# Replacements in an antibody Fv against Immunity protein 51

The target was Immunity protein 51 of a polymorphic toxin system from Chitinophagaceae.

Target sequence: MERLSLEKETVHLDYTREGIPESVKNFRPNVFRDGDMYHCILGCDGDTAVFGSGNSIEEALLEWDHAYQDKMKK

Starting heavy chain (HC) and light chain (LC), each numbered sequentially: VH: QVQLVQSGAEVKKPGASVKVSCKASGYDFTKLYIHWVRQAPGQGLEWMGETYPYVGRITYNEKFKGKATMTRDTSTSTAYMELSSLRSEDTAVYYCTIHNRYRPEDTYWGQGTLVTVSS VL: DIVMTQTPLSLSVTPGQPASISCRSSQSLLFIYGINFLEWYLQKPGQSPKLLIYKASKRASGVPDRFSGSGSGTGFTLKISRVEAEDVGVYYCFQSKYNEYTFGGGTKLEIK

Co-folded model of the target and the binder:
């Protein structure tokens, strides 16, 4: 399990809240704040990881969900 | 194969408004990160804002809040940027561009739209 | 706001000679997996900008290997090992890490 750097703030999600995408509930990607952006990331390296980002946690999760589903299409 | 085609040049008087269009083809429009970039004559590039239609995100450069309004029409795969209360300093070439920060190698630029504001 | 500072403002270079352009960011552009959200664009006269370098050091498709990018965090450099006449134009660095994206002020390259 990858630890975030000390420069980043881990976000702890309440997975019972309304609006959490099913993919996020299932795969529990890493969610953190870095500067003025929220990021949602799952993967081992920059070439294969799935990334989502936004001005809010909700946007980052939605972008991640979209990127995840787009990657699952061939 | 992604292509961006912008609307033609415009000449406007101070106080008017203008709406520049940017039609995207060759990819699913809702998955495109669409940005607007300004370049005044003889000046550098200025990022104006980004839209991401899939999640409805719109982010404006603070400088252009209240001046620029970014919209889109998914049914025609067209992004729009409207400038209000035009002044002579709004004279510039306006570009639309597709840019995903995680895959910048797939960046595409429109041809630019010259907007001239003169009395 | 992220400030992107380019130096020099202009260069005049004899064909075949090297050129170097610096870009400095007011905040770090380094991200996880060692990604730097720093790009270089060239705008040739009368044209739209074109991507040269992305993620600080990777050449875009079709970009000659005489172009190279380096740096990490807050300091970045674009080098042209041997300037050619077709390299004339304005070079911009660009940060894509933060909520508001930022271009550098530009560096004009001319042939002497």
């Amino acid at each position: 399990m990858e630890r975030l750097s000390l420069e980043k703030e881990t976000v702890h999600l309440d997975y019972t809240r309304e609006g959490i995408p099913e993919s996020v509930k299932n795969f529990r990607p890493n969610v953190f704040r870095d500067g003025d952006m929220y990021h949602c990331i799952l993967g081992c390296d920059g070439d294969t990881a799935v990334f989502g980002s936004g001005n809010s946690i909700e946007e980052a999760l939605l972008e991640w969900d979209h990127a995840y589903q787009d990657k699952m299409k061939k | 194969q992604v292509q961006l085609v912008q609307s033609g040049a415009e000449v406007k008087k101070p106080g008017a408004s203008v709406k520049v269009s940017c039609k995207a083809s060759g990819y699913d429009f809702t998955k495109l990160y669409i940005h607007w970039v300004r370049q005044a004559p003889g000046q550098g590039l200025e990022w104006m804002g980004e839209t991401y239609p899939y999640v409805g995100r719109i982010t404006y450069n603070e400088k252009f809040k209240g001046k620029a309004t970014m919209t889109r029409d998914t049914s025609t795969s067209t992004a729009y940027m409207e400038l209000s209360s035009l002044r002579s300093e709004d004279t510039a070439v306006y570009y639309c561009t597709i840019h995903n920060r995680y895959r910048p190698e797939d960046t595409y630029w429109g041809q630019g739209t010259l907007v001239t504001v003169s009395s | 706001d992220i400030v992107m500072t380019q130096t020099p403002l202009s260069l005049s270079v004899t064909p075949g000679q090297p050129a170097s352009i610096s870009c400095r960011s007011s905040q770090s552009l380094l991200f996880i997996y060692g990604i730097n959200f720093l790009e270089w664009y060239l705008q040739k006269p009368g044209q739209s900008p074109k991507l040269l370098i992305y993620k600080a050091s990777k050449r875009a498709s079709g970009v000659p290997d005489r172009f190279s990018g380096s740096g990490s965090g807050t300091g970045f450099t674009l080098k042209i090992s041997r300037v050619e006449a077709e390299d004339v134009g304005v070079y911009y660095c660009f940060q894509s890490k933060y909520n508001e994206y930022t271009f550098g002020g530009g560096t004009k390259l001319e042939i002497k």

Nothing was measured: every structure and outcome here was a computational prediction.

## HC N100R

HC Asn100, in CDR-H3, had no steady contact with the target. All told, the N100R mutant was predicted to bind more strongly, and it became the parent, the design on which further replacements were made. Arginine formed a salt bridge with target Asp70, so its reach and positive charge probably suited this acidic helix.

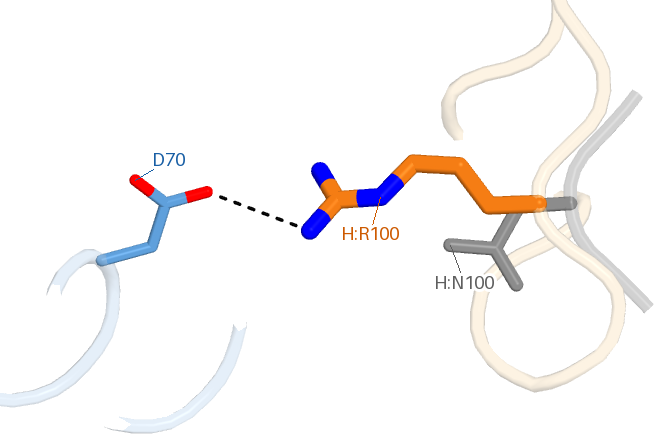
HC N100R beside target Asp70, with the old side chain gray, the new one orange and the target blue. Each close-up shows one of several predicted models, with close polar atoms joined by dashes; the description keeps to bonds found in a majority of the models.

## LC Y33F and LC K97R

LC Tyr33, in CDR-L1, lay against target Cys44, Asp45, Gly46 and Phe51 and hydrogen-bonded to the target's Gly43 backbone. LC Lys97, in CDR-L3, grazed target Asp34 and Met37. The prediction for this pair was weaker binding, so the parent stayed. Arginine gained a salt bridge to target Asp34, but phenylalanine, lacking a hydroxyl, lost the Gly43 bond, which may have mattered more.

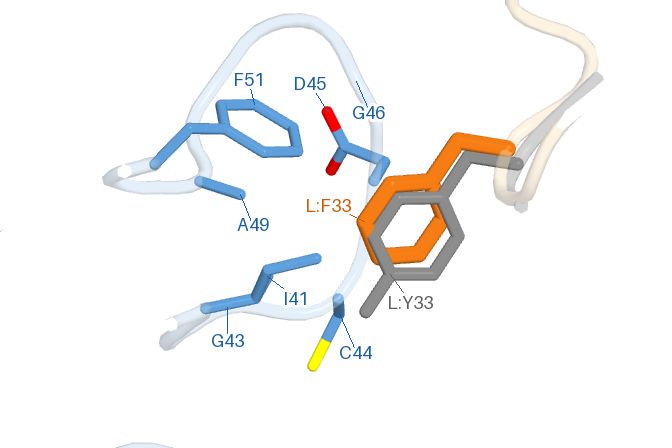
LC Y33F with target Gly43 through Gly46 and Phe51.

## HC Y52L and LC F31M

HC Tyr52, in CDR-H2, touched target Glu59 and hydrogen-bonded to His66, while LC Phe31, in CDR-L1, rested on target Phe32, Asp34, His39 and Ile41. Taking on both replacements brought a predicted loss of binding, and neither was kept. Leucine lost the bond to target His66, and methionine no longer reached Ile41. Removing either aromatic ring could have been responsible.

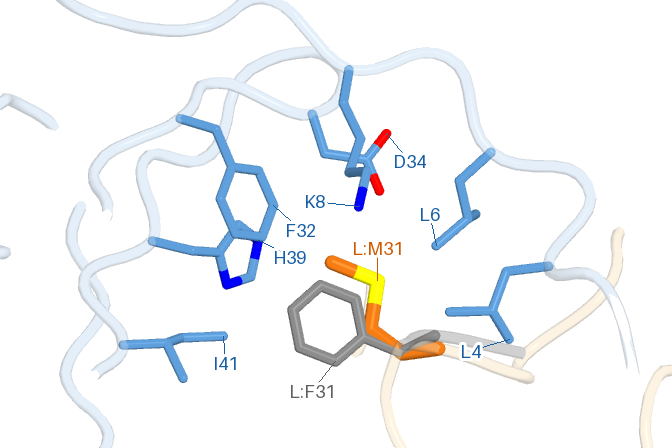
LC F31M with target Phe32, Asp34, His39 and Ile41.

## HC K31R and HC Y102M

HC Lys31, in CDR-H1, touched target His66 and sat near the like charge of target Lys73. HC Tyr102, in CDR-H3, hydrogen-bonded to target His39 and covered Phe51 through Ser53. Modelled target engagement improved, and this mutant became the parent.

The new arginine bonded to the target's His66 backbone and paired with Asp70, which HC Arg100 relinquished. Methionine kept only the contact with target Phe51. Better charge pairing may have helped, though neither replacement was tested alone.

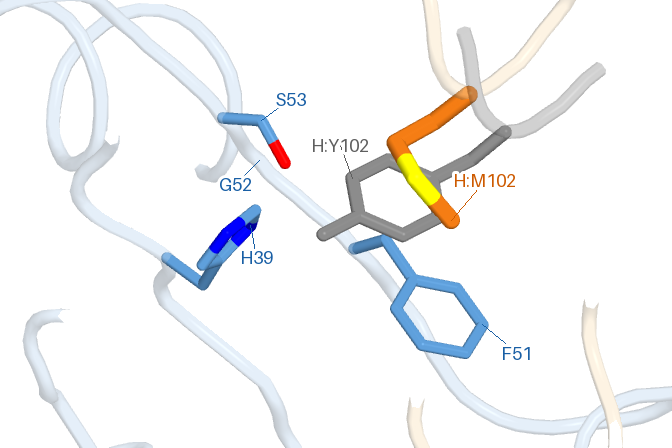
HC Y102M with target His39, Phe51, Gly52 and Ser53.

## LC I32V and LC Y33W

In CDR-L1, LC Ile32 touched target Glu2, Leu4, Lys8, Phe32, Ile41 and Phe51, while LC Tyr33 held the target's Gly43 loop. The computed consequence was much weaker binding, and the parent was retained. Valine kept only target Glu2, and tryptophan bonded to the backbone of target Cys44 instead of Gly43. Lost hydrophobic packing and the shifted bond may both have contributed.

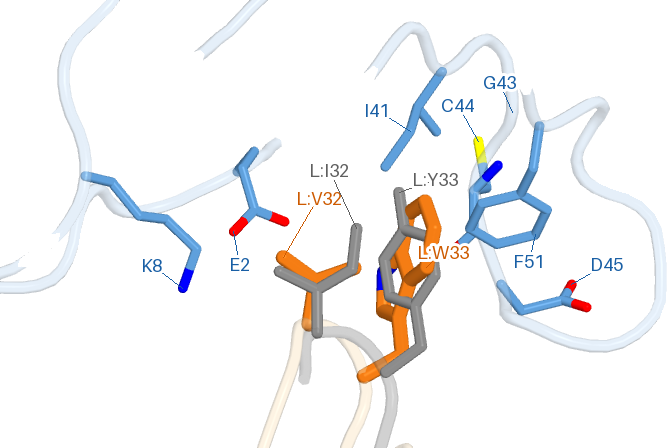
LC I32V and LC Y33W with target Glu2, Ile41, Gly43, Cys44 and Phe51.

## HC R103N and LC Y33T

HC Arg103, in CDR-H3, had no steady target partner, whereas LC Tyr33 spanned the target's Gly43 loop and Phe51. Against the parent, this mutant was predicted to be a far poorer binder and was dropped. It could not be placed reliably on the target, leaving its contacts unknown. Threonine was plausibly too short to stand in for tyrosine, but the lost arginine could also have mattered.

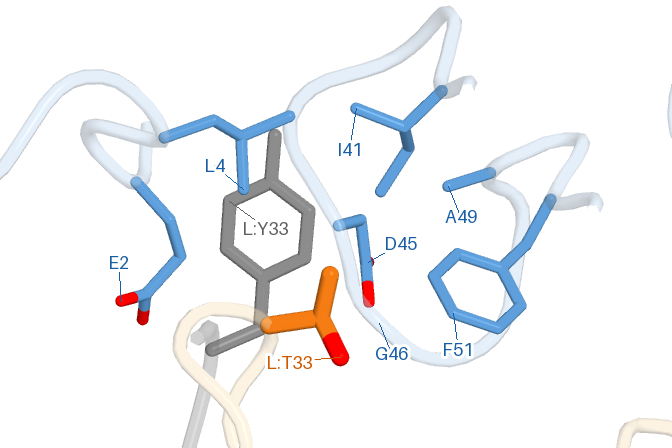
LC Y33T with target Ile41, Asp45, Gly46 and Phe51.

## LC Y33F and LC Y98F

LC Tyr33 bonded to target Gly43, and LC Tyr98, in CDR-L3, leaned on target Asp36. Overall, the mutant lacking both hydroxyls was predicted to bind more weakly and was set aside. Both rings largely kept their packing, which pointed to the missing Gly43 bond as the likely cost.

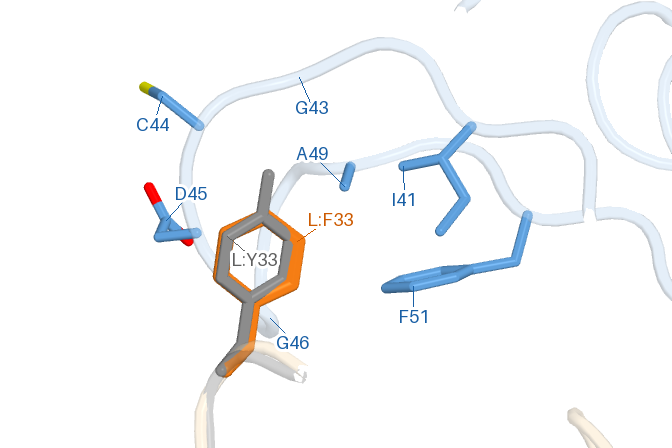
LC Y33F with target Ile41, Gly43, Cys44 and Phe51.

## LC Y33F

Here only LC Tyr33, the partner of the target's Gly43 backbone, was replaced. The call was far worse predicted binding, and the parent stood. Phenylalanine still lay along the loop, and its backbone bonded to target Glu2, but the Gly43 bond vanished, as did one from LC Asn99 to the target's Asp36 backbone. This isolated the hydroxyl's value, although the contacts did not clearly explain why the penalty exceeded that of the Y33F double mutants.

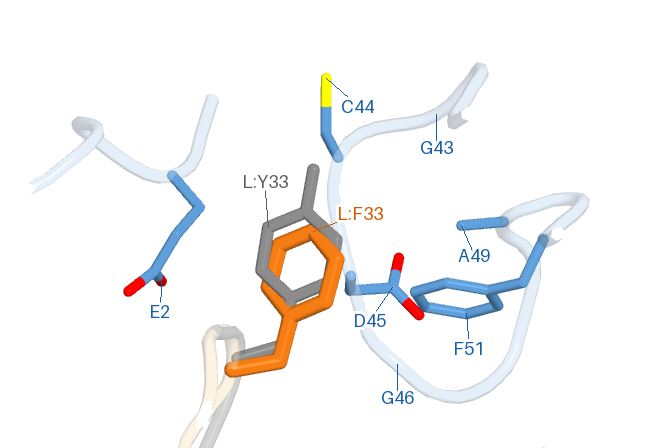
LC Y33F with target Glu2, Gly43 through Gly46 and Phe51.

## HC Y33S and LC K97R

HC Tyr33, in CDR-H1, hydrogen-bonded to target Glu59 and packed against Glu59 and Glu63. LC Lys97 only brushed target Asp34 and Met37. Adopting the pair was expected to weaken binding, so it was not carried forward. Arginine again paired with target Asp34, but the small serine made no steady contact, probably giving up more than the salt bridge supplied.

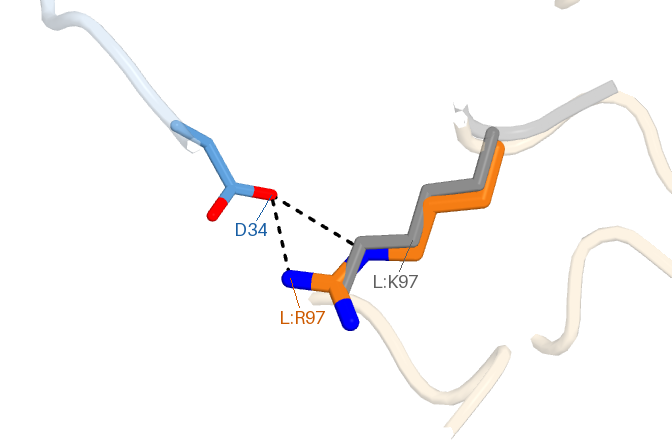
LC K97R with target Asp34.

## HC T59Y and HC M102V

HC Thr59, in CDR-H2, hydrogen-bonded to target Asn55, and HC Met102 rested on target Phe51. Predicted engagement fell sharply, leaving the parent in place. Tyrosine scarcely met target Asn55, and HC Tyr52 lost its hold on target Glu63, while valine still reached Phe51. The bulky tyrosine may have disturbed CDR-H2, though a cost from valine could not be excluded.

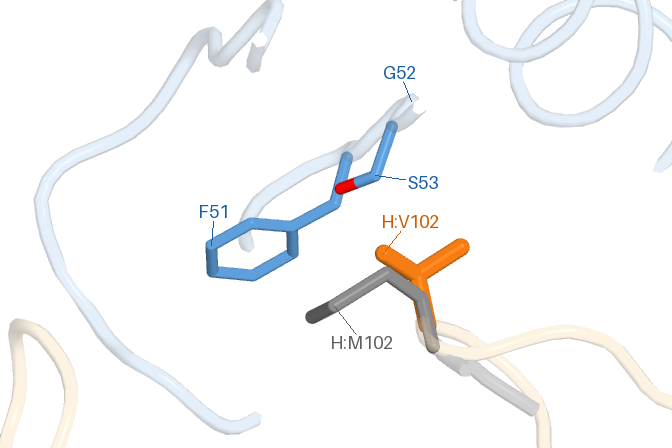
HC M102V with target Phe51, Gly52 and Ser53.

## LC L30Y and LC Y33W

LC Leu30, in CDR-L1, lacked a steady contact, while LC Tyr33 gripped the target's Gly43 loop. With these replacements, modelled binding worsened, and the mutant was discarded. The new tyrosine only skimmed target Glu2. Tryptophan packed broadly but again lacked the Gly43 hydrogen bond, suggesting that extra surface was no substitute for it.

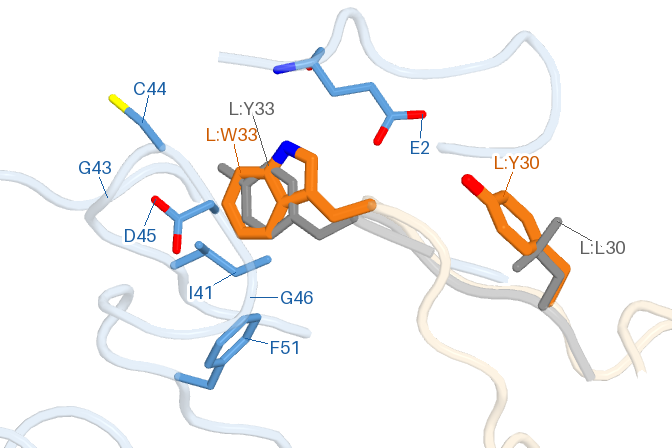
LC L30Y and LC Y33W with target Glu2, Ile41, Gly43 and Phe51.

## HC Y52L and HC V55I

In CDR-H2, HC Tyr52 lay against target Glu59 and Glu63, hydrogen-bonding to the latter, and HC Val55 grazed target Glu58 and Leu62. On balance, this mutant was predicted to bind far more weakly and was not kept. Both new side chains touched target Glu59, but neither could form a hydrogen bond. As in the earlier Y52L mutant, losing a polar link to the helix was a likely cause.

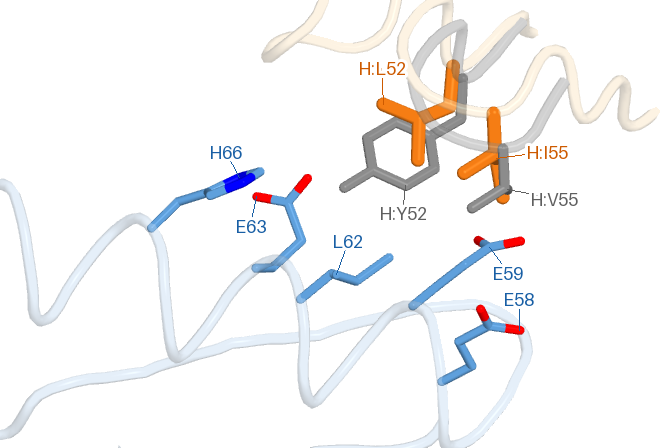
HC Y52L and HC V55I with target Glu58, Glu59, Leu62, Glu63 and His66.

## LC L30V and LC Y98G

LC Leu30 had no stable partner, and LC Tyr98 rested on target Asp36. The computed verdict was much weaker binding, so the parent remained. Valine made no steady contact either. Glycine lost the packing against target Asp36, and neighbouring LC Asn99 lost its hydrogen bonds to that residue, perhaps because glycine loosened CDR-L3.

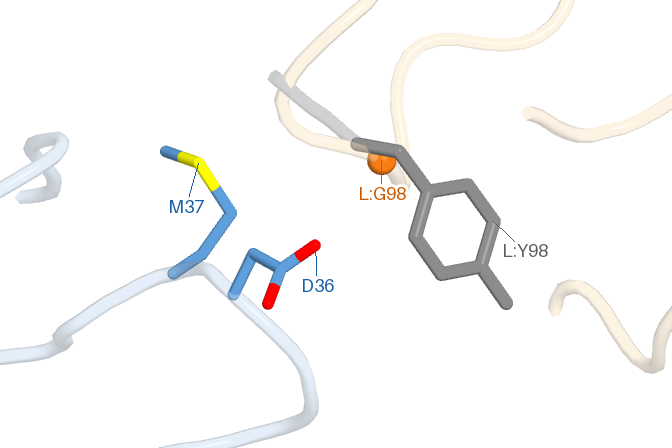
LC Y98G with target Asp36 and Met37.

## HC D106E and LC Y101V

Neither HC Asp106, in CDR-H3, nor LC Tyr101, in CDR-L3, touched the target steadily. Making both replacements gave a predicted improvement in binding, and this mutant became the parent.

The new residues also lacked steady contacts. Elsewhere, HC Tyr27 gained a hydrogen bond to target Asp70, HC Val55 met target Glu58, and HC Arg103 met target Ala67, while HC Tyr54 left target His66. The loops may have settled differently, but direct contacts did not explain the gain.

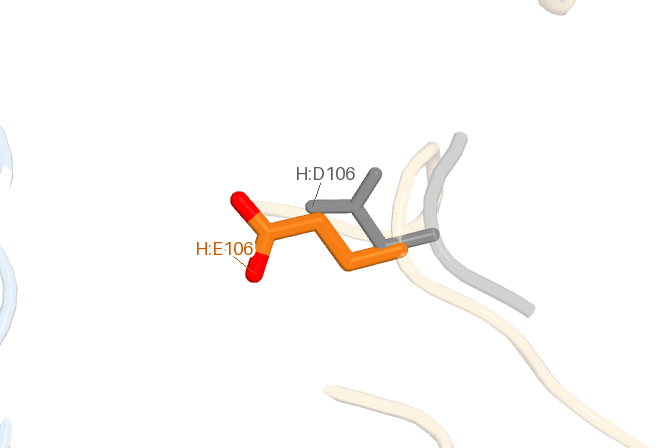
HC D106E, with no target residue near enough to be drawn.

## HC Y54K and LC F31Y

HC Tyr54, in CDR-H2, touched target Leu62, and LC Phe31 nestled among target Phe32, His39, Ile41 and Phe51. Relative to the parent, the pair was predicted to make a far poorer binder and was rejected. No dependable bound arrangement emerged. Both replacements added polarity at largely hydrophobic contacts, so either might have been at fault.

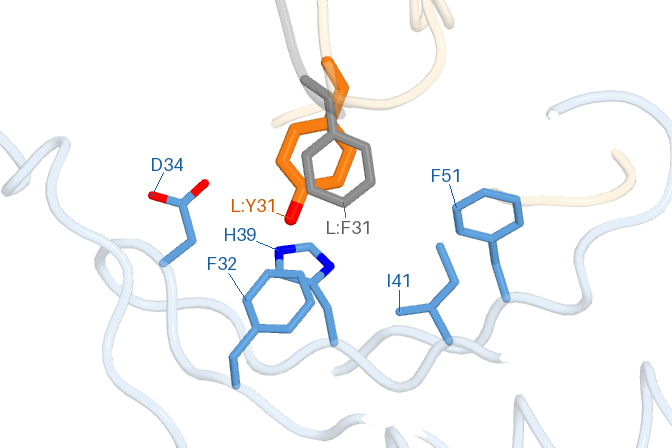
LC F31Y with target Phe32, Asp34, His39, Ile41 and Phe51.

## HC K31R, N100R, Y102M and D106E with LC Y101V

The best design carried these five replacements. It was predicted to bind far better than the starting antibody, with a confidently modelled interface.

Final sequences: VH: QVQLVQSGAEVKKPGASVKVSCKASGYDFTRLYIHWVRQAPGQGLEWMGETYPYVGRITYNEKFKGKATMTRDTSTSTAYMELSSLRSEDTAVYYCTIHRRMRPEETYWGQGTLVTVSS VL: DIVMTQTPLSLSVTPGQPASISCRSSQSLLFIYGINFLEWYLQKPGQSPKLLIYKASKRASGVPDRFSGSGSGTGFTLKISRVEAEDVGVYYCFQSKYNEVTFGGGTKLEIK

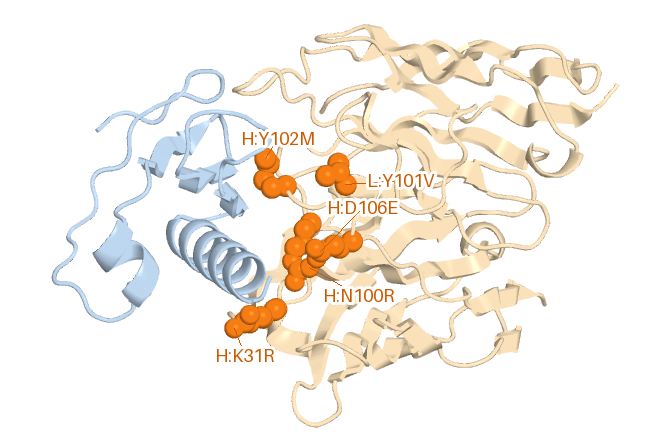
The final complex, with the target pale blue, the binder pale orange and the side chains changed from the start as orange spheres.

## What the predictions favored

Along the target's acidic helix, the predictions favored arginines and hydrogen-bonding tyrosines. In the final model, HC Arg57, Arg100 and Arg103 paired with target Glu59, Glu63 and Asp70, respectively. HC Arg31 held target His66, while HC Tyr33 and Tyr52 bonded to the glutamates. Nearby, the small, polar HC Thr59 bonded to target Asn55.

On the target's strand surface around Phe32, Ile41 and Phe51, they favored hydrophobic side chains: LC Phe31, LC Ile32 and HC Met102. The clearest preference was for LC Tyr33, whose ring lay along the adjoining target loop and whose hydroxyl apparently secured the Gly43 backbone. LC Tyr98 and Asn99 held the target's turn around Asp36.

The changes to avoid were replacing LC Tyr33 and, on the less certain evidence of paired replacements, shrinking HC Tyr33, HC Tyr52, LC Ile32 or LC Tyr98, enlarging HC Thr59, or altering LC Phe31. Neither an added salt bridge to target Asp34 nor a larger ring rescued predicted binding in mutants that had lost a key tyrosine.